Q: What are the two sequences?

A: The target is a DUF6894 domain-containing protein from Hyphomicrobiales: MPRYFLHIRDRDGFTEDAEGAEFEGLAQAVAAAIVGARDILAEQIEEGRPLDGDRIEICDEGGALVETVRFADIVEIKPSFRRY

The starting binder is an antibody Fv: VH: QVQLLESGGKLVKPGGSLRLSCAASGFTFSDYSMIWIRQAPGKGLEWISYISSDGDSTIYADSLMGRFTISRDNAKNSLYLQMNSLRTEDTAVYYCARRGYIYKGGGDVVIGFDHWGQGTLVTVSS VL: DIVMTQSPLSLPVTPGEPASISCRSSQSDRRRRYYTLFEWYLQKPGQSPQLLIYLTSDRHSGVPDRFSGSGSGTDFTLKISRVEAEDAGVYYCMQVFDMKYTFGGGTKVEIK

Predicted starting complex, target first:
């Protein structure tokens, strides 16, 4: 099972995810990052903190950035149907 | 339309073996991870096993103690569960399900078990 | 081992009234809020389970807006704003963490 690392970047700096977790694949890691971003966003709004550029960066075991979940983008997520 | 149909459930004696099948249609089977979930009579849902879309990765619930093997044949659009050393507590309706996903935010996102079969009943009794 | 505890076990509801179902995870790992997915399923009488809610609060396609999910950490809630006869069945929460899928014990919703 692939392992991904969900790092947080915000105005205060970089919060490293040192352990990571095993996921079904990138689609599950993205799902988890969306939920995590929503939780962080809810706390930041409650505390009056700005959303300037905050994001979760998803890295693989080699340290490559494979996806980014921006806090600004999760406010309205437009669904689309993918056909395979 | 997405369809999943389990088959192979029947009455077997304790210690016996049984192979379940799940026939998939209406989607590109080889693009989806698949899961077995069971439900003992009058009880809740219990996850059994997971297999990746290419079949290279498999995970099992710890309670199975190595008695079950999940497999797939993407050329036949079929998922399988080989059950060995069956016990009375394995009596259940067995469901196959696919792990769904949609495109959101520039990438694919998992959405859960979005399609389930109707189930096949396995009864383990002497 | 993670245990998902649902309450109540049984919930009789008058049509048109609200319903609320709680689910609590025994998982206390700090990593939980970044790696865990929560989903809700409904099994109507004589039917296979069906997906209702994913990502804690997102409704699956075709699920009416009277269903809403919420929660964070270890505590999650499914609400039905006005219960209809077709909502009868057993509701299950489910958590995915570290490639383990754990269902709650179920809540039976009965329409009086």
């Amino acid at each position: 099972m692939p392992r991904y690392f969900l790092h947080i970047r915000d105005r205060d700096g970089f919060t490293e995810d040192a352990e990571g977790a095993e996921f079904e694949g990138l689609a599950q890691a993205v799902a988890a990052a969306i939920v995590g971003a929503r939780d962080i966003l809810a706390e930041q709004i409650e505390e009056g903190r700005p959303l300037d550029g905050d994001r979760i960066e998803i890295c693989d075991e080699g340290g490559a950035l494979v996806e980014t979940v921006r806090f600004a983008d999760i406010v309205e997520i437009k669904p689309s149907f993918r056909r395979y | 339309q997405v369809q999943l149909l389990e088959s192979g459930g029947k009455l077997v004696k304790p210690g016996g073996s049984l192979r379940l099948s799940c026939a998939a249609s209406g989607f590109t089977f080889s693009d989806y991870s698949m899961i077995w979930i069971r439900q003992a009579p009058g009880k809740g849902l219990e996850w059994i096993s997971y297999i990746s879309s290419d079949g290279d990765s498999t995970i099992y619930a710890d309670s199975l103690m190595g008695r079950f093997t999940i497999s797939r044949d993407n050329a036949k659009n079929s998922l399988y569960l080989q059950m060995n050393s069956l016990r009375t507590e394995d009596t259940a309706v067995y469901y196959c399900a696919r792990r769904g996903y949609i495109y959101k935010g520039g990438g694919d996102v998992v959405i859960g078990f979005d399609h389930w079969g109707q189930g096949t009943l396995v009864t383990v009794s002497s | 081992d993670i245990v998902m505890t649902q309450s109540p076990l049984s919930l009789p509801v008058t049509p048109g009234e609200p319903a609320s179902i709680s689910c609590r995870s025994s998982q206390s790992d700090r990593r939980r809020r970044y790696y865990t997915l929560f989903e809700w399923y409904l099994q109507k009488p004589g039917q296979s389970p069906q997906l209702l809610i994913y990502l804690t609060s997102d409704r699956h396609s075709g699920v009416p807006d009277r269903f809403s999910g919420s929660g964070s950490g270890t505590d999650f809630t499914l609400k039905i704003s006005r219960v209809e006869a077709e909502d009868a069945g057993v509701y299950y929460c489910m958590q995915v963490f570290d490639m383990k899928y754990t269902f709650g014990g179920g809540t039976k919703v009965e329409i009086k």

Q: Where does it sit?

A: It covers the target's N-terminus, the loop around Glu24 and the helix from Ala27 onward. H: and L: mark heavy and light chain residues, numbered sequentially along each chain; unprefixed residues are the target's. All structures and binding effects here are computed, not measured, and may be mistaken.

Q: What is the predicted binding consequence of the first trial, H:Y50H/H:S57M/H:G105S?

A: Reduced binding. In CDR-H2, H:His50 trades tyrosine's packing against Met1 and Glu24 for a hydrogen bond to Glu24, while H:Met57 touches both. H:Ser105 only grazes Glu67. The pose shifts and Glu24 loses its bonds to H:Arg99 and L:Tyr101, a plausible cost that no single edit can be blamed for.

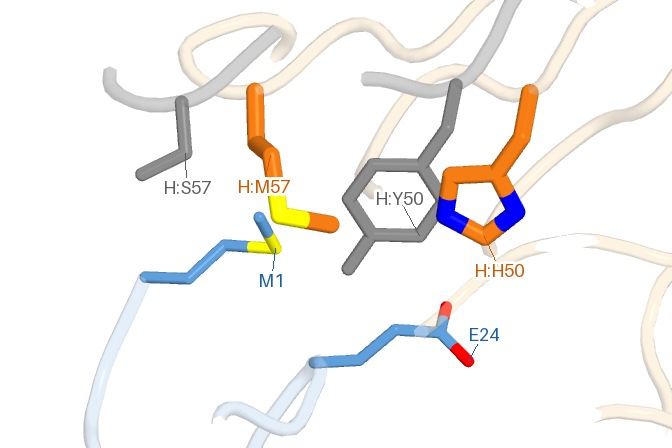
H:S57M and H:Y50H near Met1 and Glu24, with old side chains gray, new ones orange and target residues blue. The close-ups each come from a single predicted structure, whose polar contacts are dashed; the discussion ignores those that don't recur across predictions.

Q: Is H:V110A predicted to at least match the current lead, still the starting design?

A: No, it falls short. H:Val110 in CDR-H3 rests against Ala27 and Gln28, with a backbone hydrogen bond to Ala27. The alanine variant has no reliable placement, so contacts cannot explain the loss.

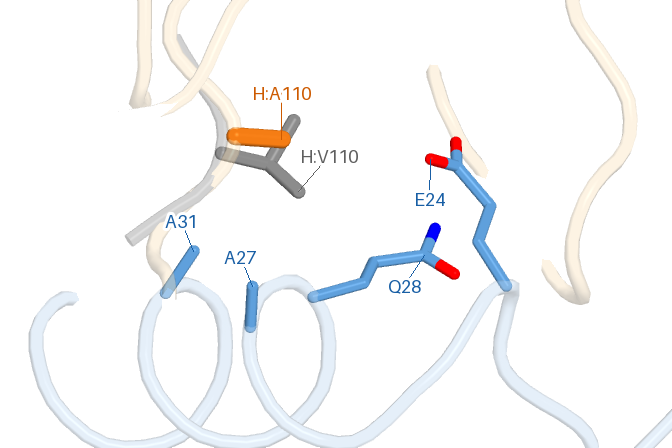
H:V110A overlaid on the earlier pose, near Ala27 and Gln28.

Q: Is H:S57K a poorer binder in the predictions?

A: Yes, poorer. Small H:Ser57 lies against Met1, and with lysine the pose is uncertain. A long side chain may fit badly here, as the earlier methionine might also suggest.

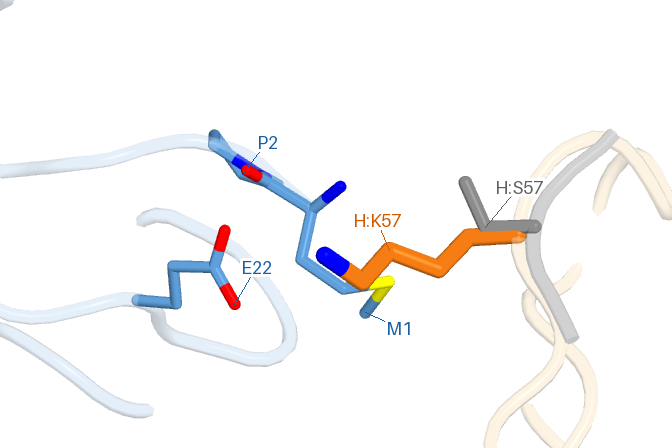
H:S57K overlaid on the earlier pose, near Met1, Pro2 and Glu22.

Q: What is the expected effect of L:D98W?

A: Greatly reduced binding. Replacing L:Asp98 in CDR-L3 removes a negative charge near Glu22, but no dependable pose emerges. Tryptophan may be too bulky beside this target loop.

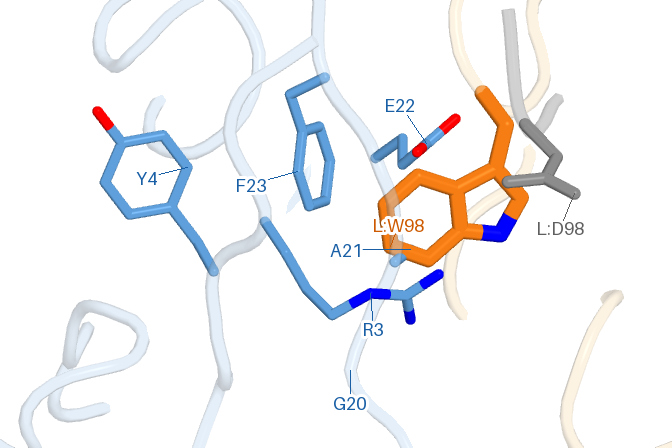
L:D98W overlaid on the earlier pose, near Arg3, Ala21 and Glu22.

Q: Does H:Y101L/H:D108I/L:R33T reach the current lead's predicted level?

A: No, it falls far short. H:Tyr101 has no stable contact to lose, but uncharged replacements remove two salt bridges, H:Asp108 to Arg82 and L:Arg33 to Glu43. With the pose unresolved, their role is conjecture.

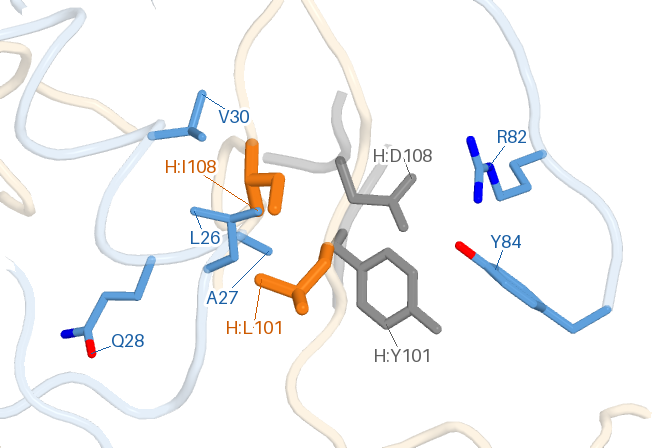
H:D108I and H:Y101L overlaid on the earlier pose, near Ala27, Val30 and Arg82.

Q: Is H:Y103A/L:S57G/L:D98S expected to bind less well?

A: Yes, much less well. The edits remove the H:Tyr103 ring that leans on Arg82, the L:Ser57 side chain that brushes Arg38, and the charge near Glu22. No trustworthy pose shows which matters.

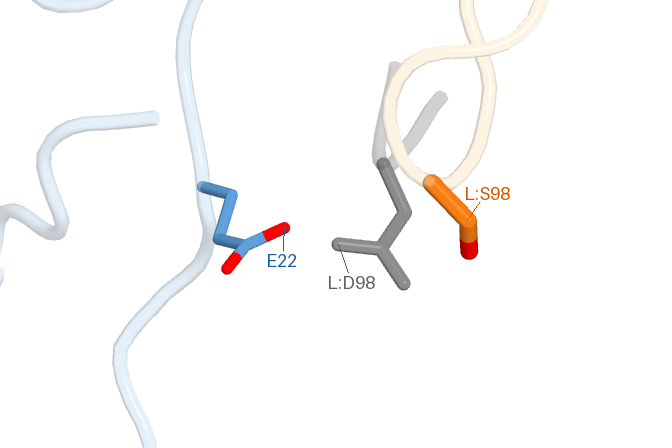
L:D98S overlaid on the earlier pose, beside Glu22.

Q: How does L:R32K affect predicted binding?

A: It enhances binding and becomes the current lead. Neither arginine nor lysine at this CDR-L1 position holds a lasting target contact. Elsewhere H:Ile102 now meets Pro79, but the contacts offer no direct explanation.

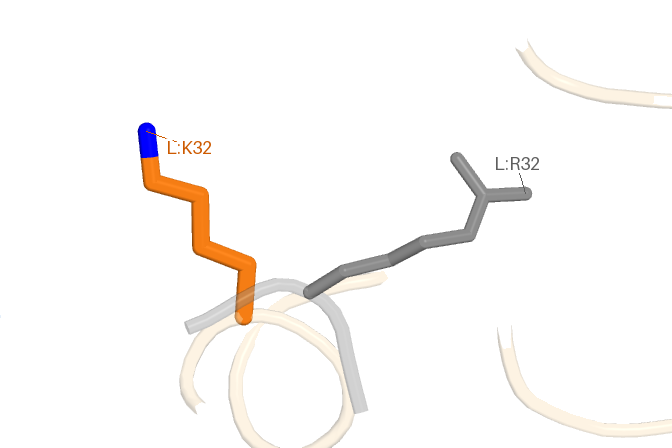
L:R32K, with no target residue close enough to draw.

Q: Does L:R31H/L:Y34Q/L:Y35I clear the new bar in the predictions?

A: It roughly matches it and is not kept. In CDR-L1, L:His31 gives up the Glu19 salt bridge, and L:Gln34 only skims Ile8, Gly36 and Ile40, where tyrosine nestled. L:Ile35 retains Leu6 but loses the Asp17 hydrogen bond and neighboring loop contacts. New salt bridges, L:Lys32 to Glu19 and L:Asp98 to Arg3, may compensate.

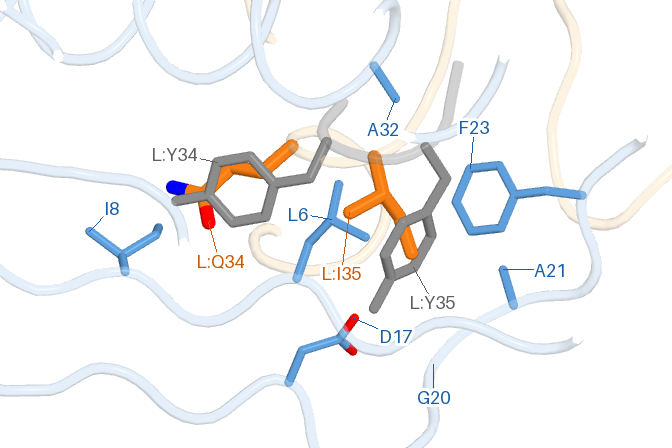
L:Y35I and L:Y34Q near Leu6, Ile8, Asp17 and Phe23.

Q: Is H:I102V/L:Y35K/L:Y101K modelled as a weaker binder?

A: Yes, far weaker, with no settled pose. The edits shorten the side chain meeting Pro79, put a charge beside hydrophobic Leu6 and Phe23, and remove a hydroxyl bonded to Glu24. Any could contribute.

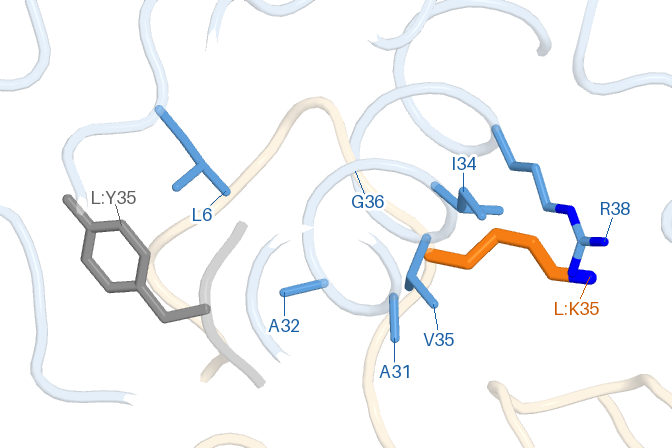
L:Y35K overlaid on the earlier pose, near Leu6, Ala32 and Val35.

Q: What do the predictions make of H:G107Y?

A: Enhanced binding, and it becomes the current lead. The CDR-H3 glycine scarcely reaches Glu67. Tyrosine lies against Val30, Glu67, Val69 and Asp73, and hydrogen-bonds to Asp73 and the backbone of Thr68 and Arg70. Its ring and polar groups appear to suit this mixed patch between strand and helices, outweighing the lost contact of H:Ile102 with Pro79.

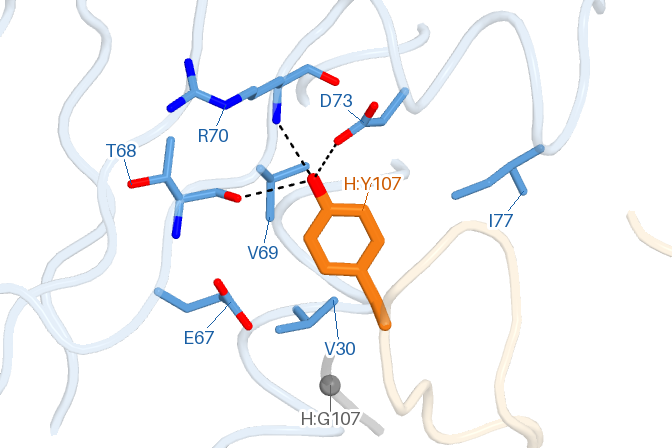
H:G107Y among Val30, Glu67, Thr68, Val69, Arg70 and Asp73.

Q: Is H:D108N/L:Y35I/L:L37I expected to do at least as well?

A: No, it falls far short. L:Ile35 touches Leu6 but forfeits tyrosine's hydrogen bonds to Asp17 and Gly20. L:Ile37 keeps leucine's contacts with Gln28, Ala31 and Ala32, and H:Asn108, like the aspartate, just brushes Ala27 and Val30. L:Y35I was tolerated in another combination, so its lost contacts are an incomplete explanation.

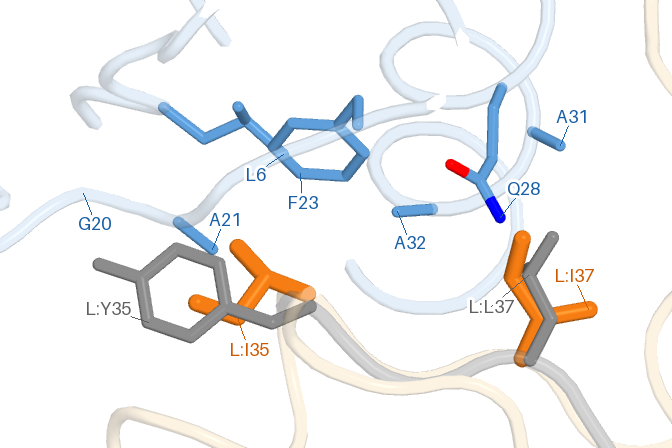
L:Y35I and L:L37I near Leu6, Phe23, Gln28 and Ala31.

Q: Is H:Y107D/L:T56L/L:S57N a poorer predicted binder?

A: Yes, much poorer. H:Asp107 keeps none of tyrosine's contacts, perhaps being repelled by Glu67 and Asp73. In CDR-L2, L:Leu56 gains Ala31 and Ile34, but L:Asn57 drops serine's hydrogen bond to Lys78, and the pose moves. Losing the tyrosine is a likely contributor, though not isolated.

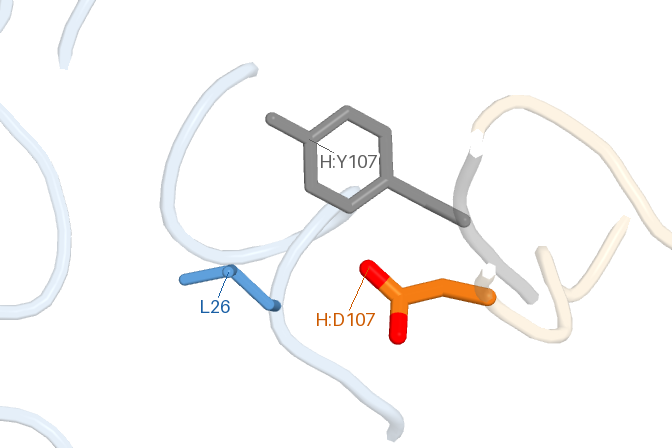
H:Y107D near Leu26, with the old binder overlaid on the new pose.

Q: What is the computed consequence of L:R33A/L:L37I/L:D98N?

A: Essentially unaltered binding, so the current lead stays. L:Arg33 by now has no regular partner, and L:Ile37 preserves the helix contacts. L:Asn98 keeps a hydrogen bond to the Glu22 backbone while shedding both a salt bridge to Arg3 and the repulsion from Glu22, effects that may cancel.

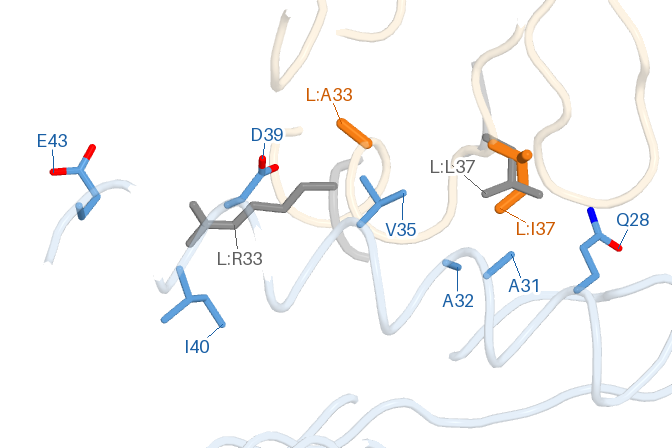
L:L37I and L:R33A near Gln28, Ala31, Ala32 and Glu43.

Q: Does H:K104L/H:V110A/L:F38L meet the current lead's predicted standard?

A: Yes, it surpasses it and is carried forward. H:Leu104 gives up contact with Ile77 but removes a positive charge near Arg38, plausibly easing repulsion. H:Ala110 keeps valine's contacts and backbone bond, and position L:38 stays off the target. H:Ser33 gains a hydrogen bond to Glu24. Since H:V110A alone fared worse earlier, context matters, and no one edit earns the credit.

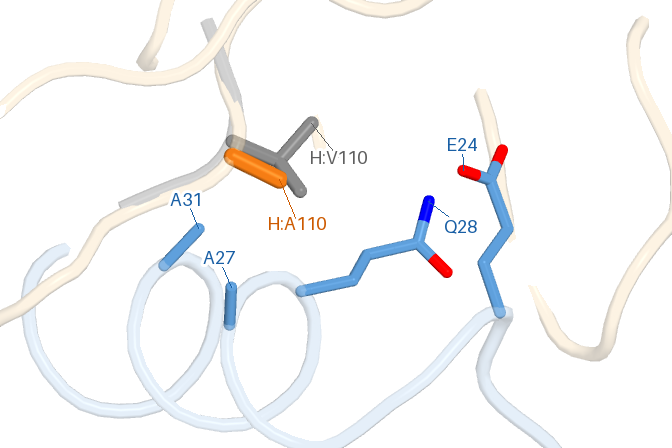
H:V110A near Glu24, Ala27, Gln28 and Ala31.

Q: Is H:R99I predicted to bind more weakly?

A: Yes, more weakly. H:Arg99 in CDR-H3 forms a salt bridge with Glu24, which isoleucine hardly reaches. H:Tyr50 and H:Tyr101 gain hydrogen bonds to Glu24, apparently without replacing the charge pairing, and H:Tyr107 loses Asp73.

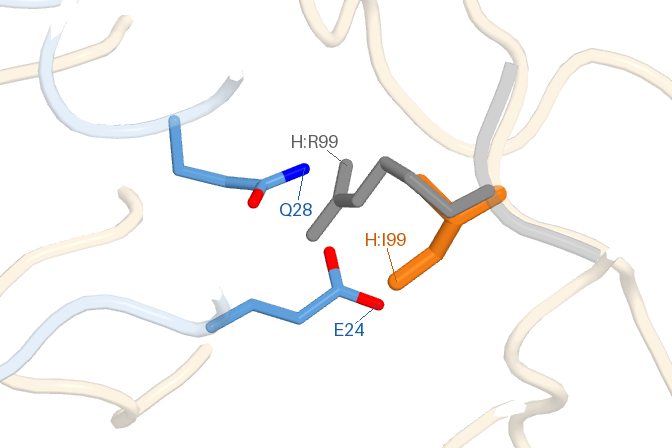
H:R99I near Glu24 and Gln28.

Q: What is expected from L:D29N?

A: Reduced binding. The CDR-L1 aspartate sits near Glu19, and asparagine removes that repulsion without making a contact. L:Leu37 loses Gln28 and L:Asp98 loses Ala21, while L:Tyr34 gains Ile8 and Ile40. The aspartate may help shape its loop, but the contacts leave the cause unclear.

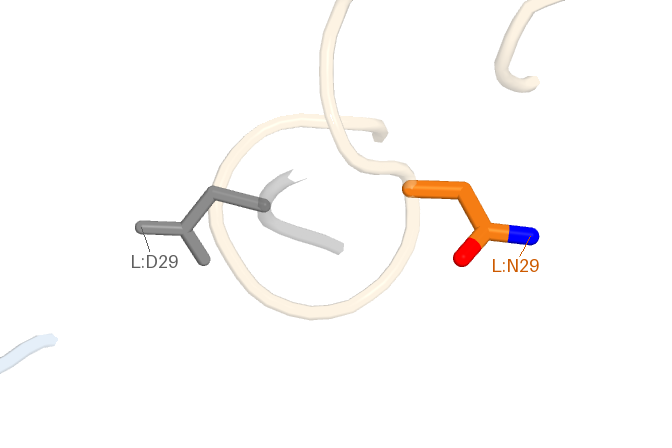
L:D29N, with the old binder overlaid on the new pose and no target residue close enough to draw.

Q: Does L:L37F measure up to the current lead in the predictions?

A: No, it falls far short. Phenylalanine meets the same Gln28, Ala31 and Ala32, but the binder shifts, separating H:Ser57 from Met1 and breaking the H:Tyr107 bond to Thr68. Given that isoleucine can be tolerated, the ring is probably too large against this helix.

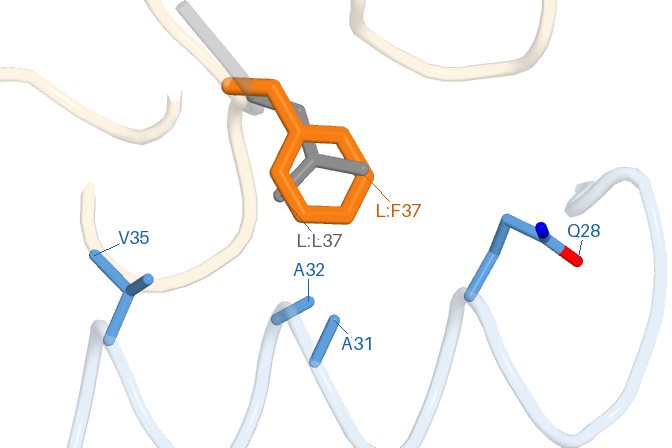
L:L37F beside Gln28, Ala31, Ala32 and Val35.

Q: Is H:Y107P/H:D108N/H:V109I computed to be a poorer binder?

A: Yes, far poorer. H:Pro107 retains Val30 and Glu67 but loses all of tyrosine's hydrogen bonds. H:Ile109 keeps valine's contacts with Ala31 and Ile34, and H:Asn108 remains peripheral. The tyrosine's loss is the visible suspect, though every variant replacing H:Asp108 also fares badly.

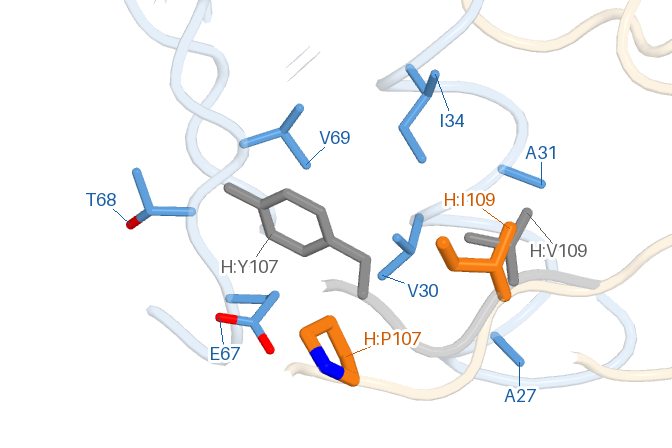
H:Y107P and H:V109I near Val30, Ala31, Ile34 and Glu67.

Q: Which design is best overall?

A: The one carrying L:R32K, H:G107Y and H:K104L/H:V110A/L:F38L, predicted with a confident interface to bind far better than the start: VH: QVQLLESGGKLVKPGGSLRLSCAASGFTFSDYSMIWIRQAPGKGLEWISYISSDGDSTIYADSLMGRFTISRDNAKNSLYLQMNSLRTEDTAVYYCARRGYIYLGGYDVAIGFDHWGQGTLVTVSS VL: DIVMTQSPLSLPVTPGEPASISCRSSQSDRRKRYYTLLEWYLQKPGQSPQLLIYLTSDRHSGVPDRFSGSGSGTDFTLKISRVEAEDAGVYYCMQVFDMKYTFGGGTKVEIK

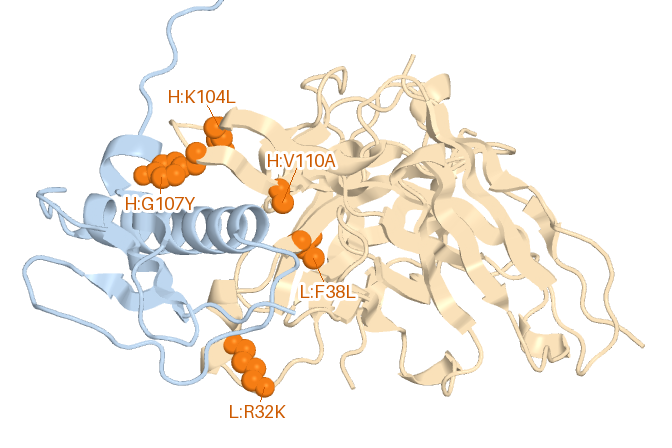
The final complex, with the target pale blue, the binder pale orange and side chains changed from the start as orange spheres.

Q: What does this target want from a binder?

A: The predictions favor tyrosine at H:107, covering Val30 and Val69 while hydrogen-bonding to the strand backbone and Asp73. They favor a positive partner for Glu24 at H:Arg99, supported by H:Ser33 and L:Tyr101. Along the helix from Ala27 to Val35, they favor modest aliphatic side chains: L:Leu37, L:Leu55, H:Val109 and H:Ala110. H:Tyr50, a small H:Ser57 and L:Met99 cover Met1, while salt bridges from L:Arg31 to Glu19, L:Asp58 to Arg38 and L:Asp98 to Arg3 complete the interface.

They disfavor large aromatics at L:37 and L:98, lysine at H:57 and, less certainly, replacing H:Asp108. Removing a like charge is no guarantee of predicted gain: it accompanies improvement at H:104, but L:29 does better keeping its aspartate.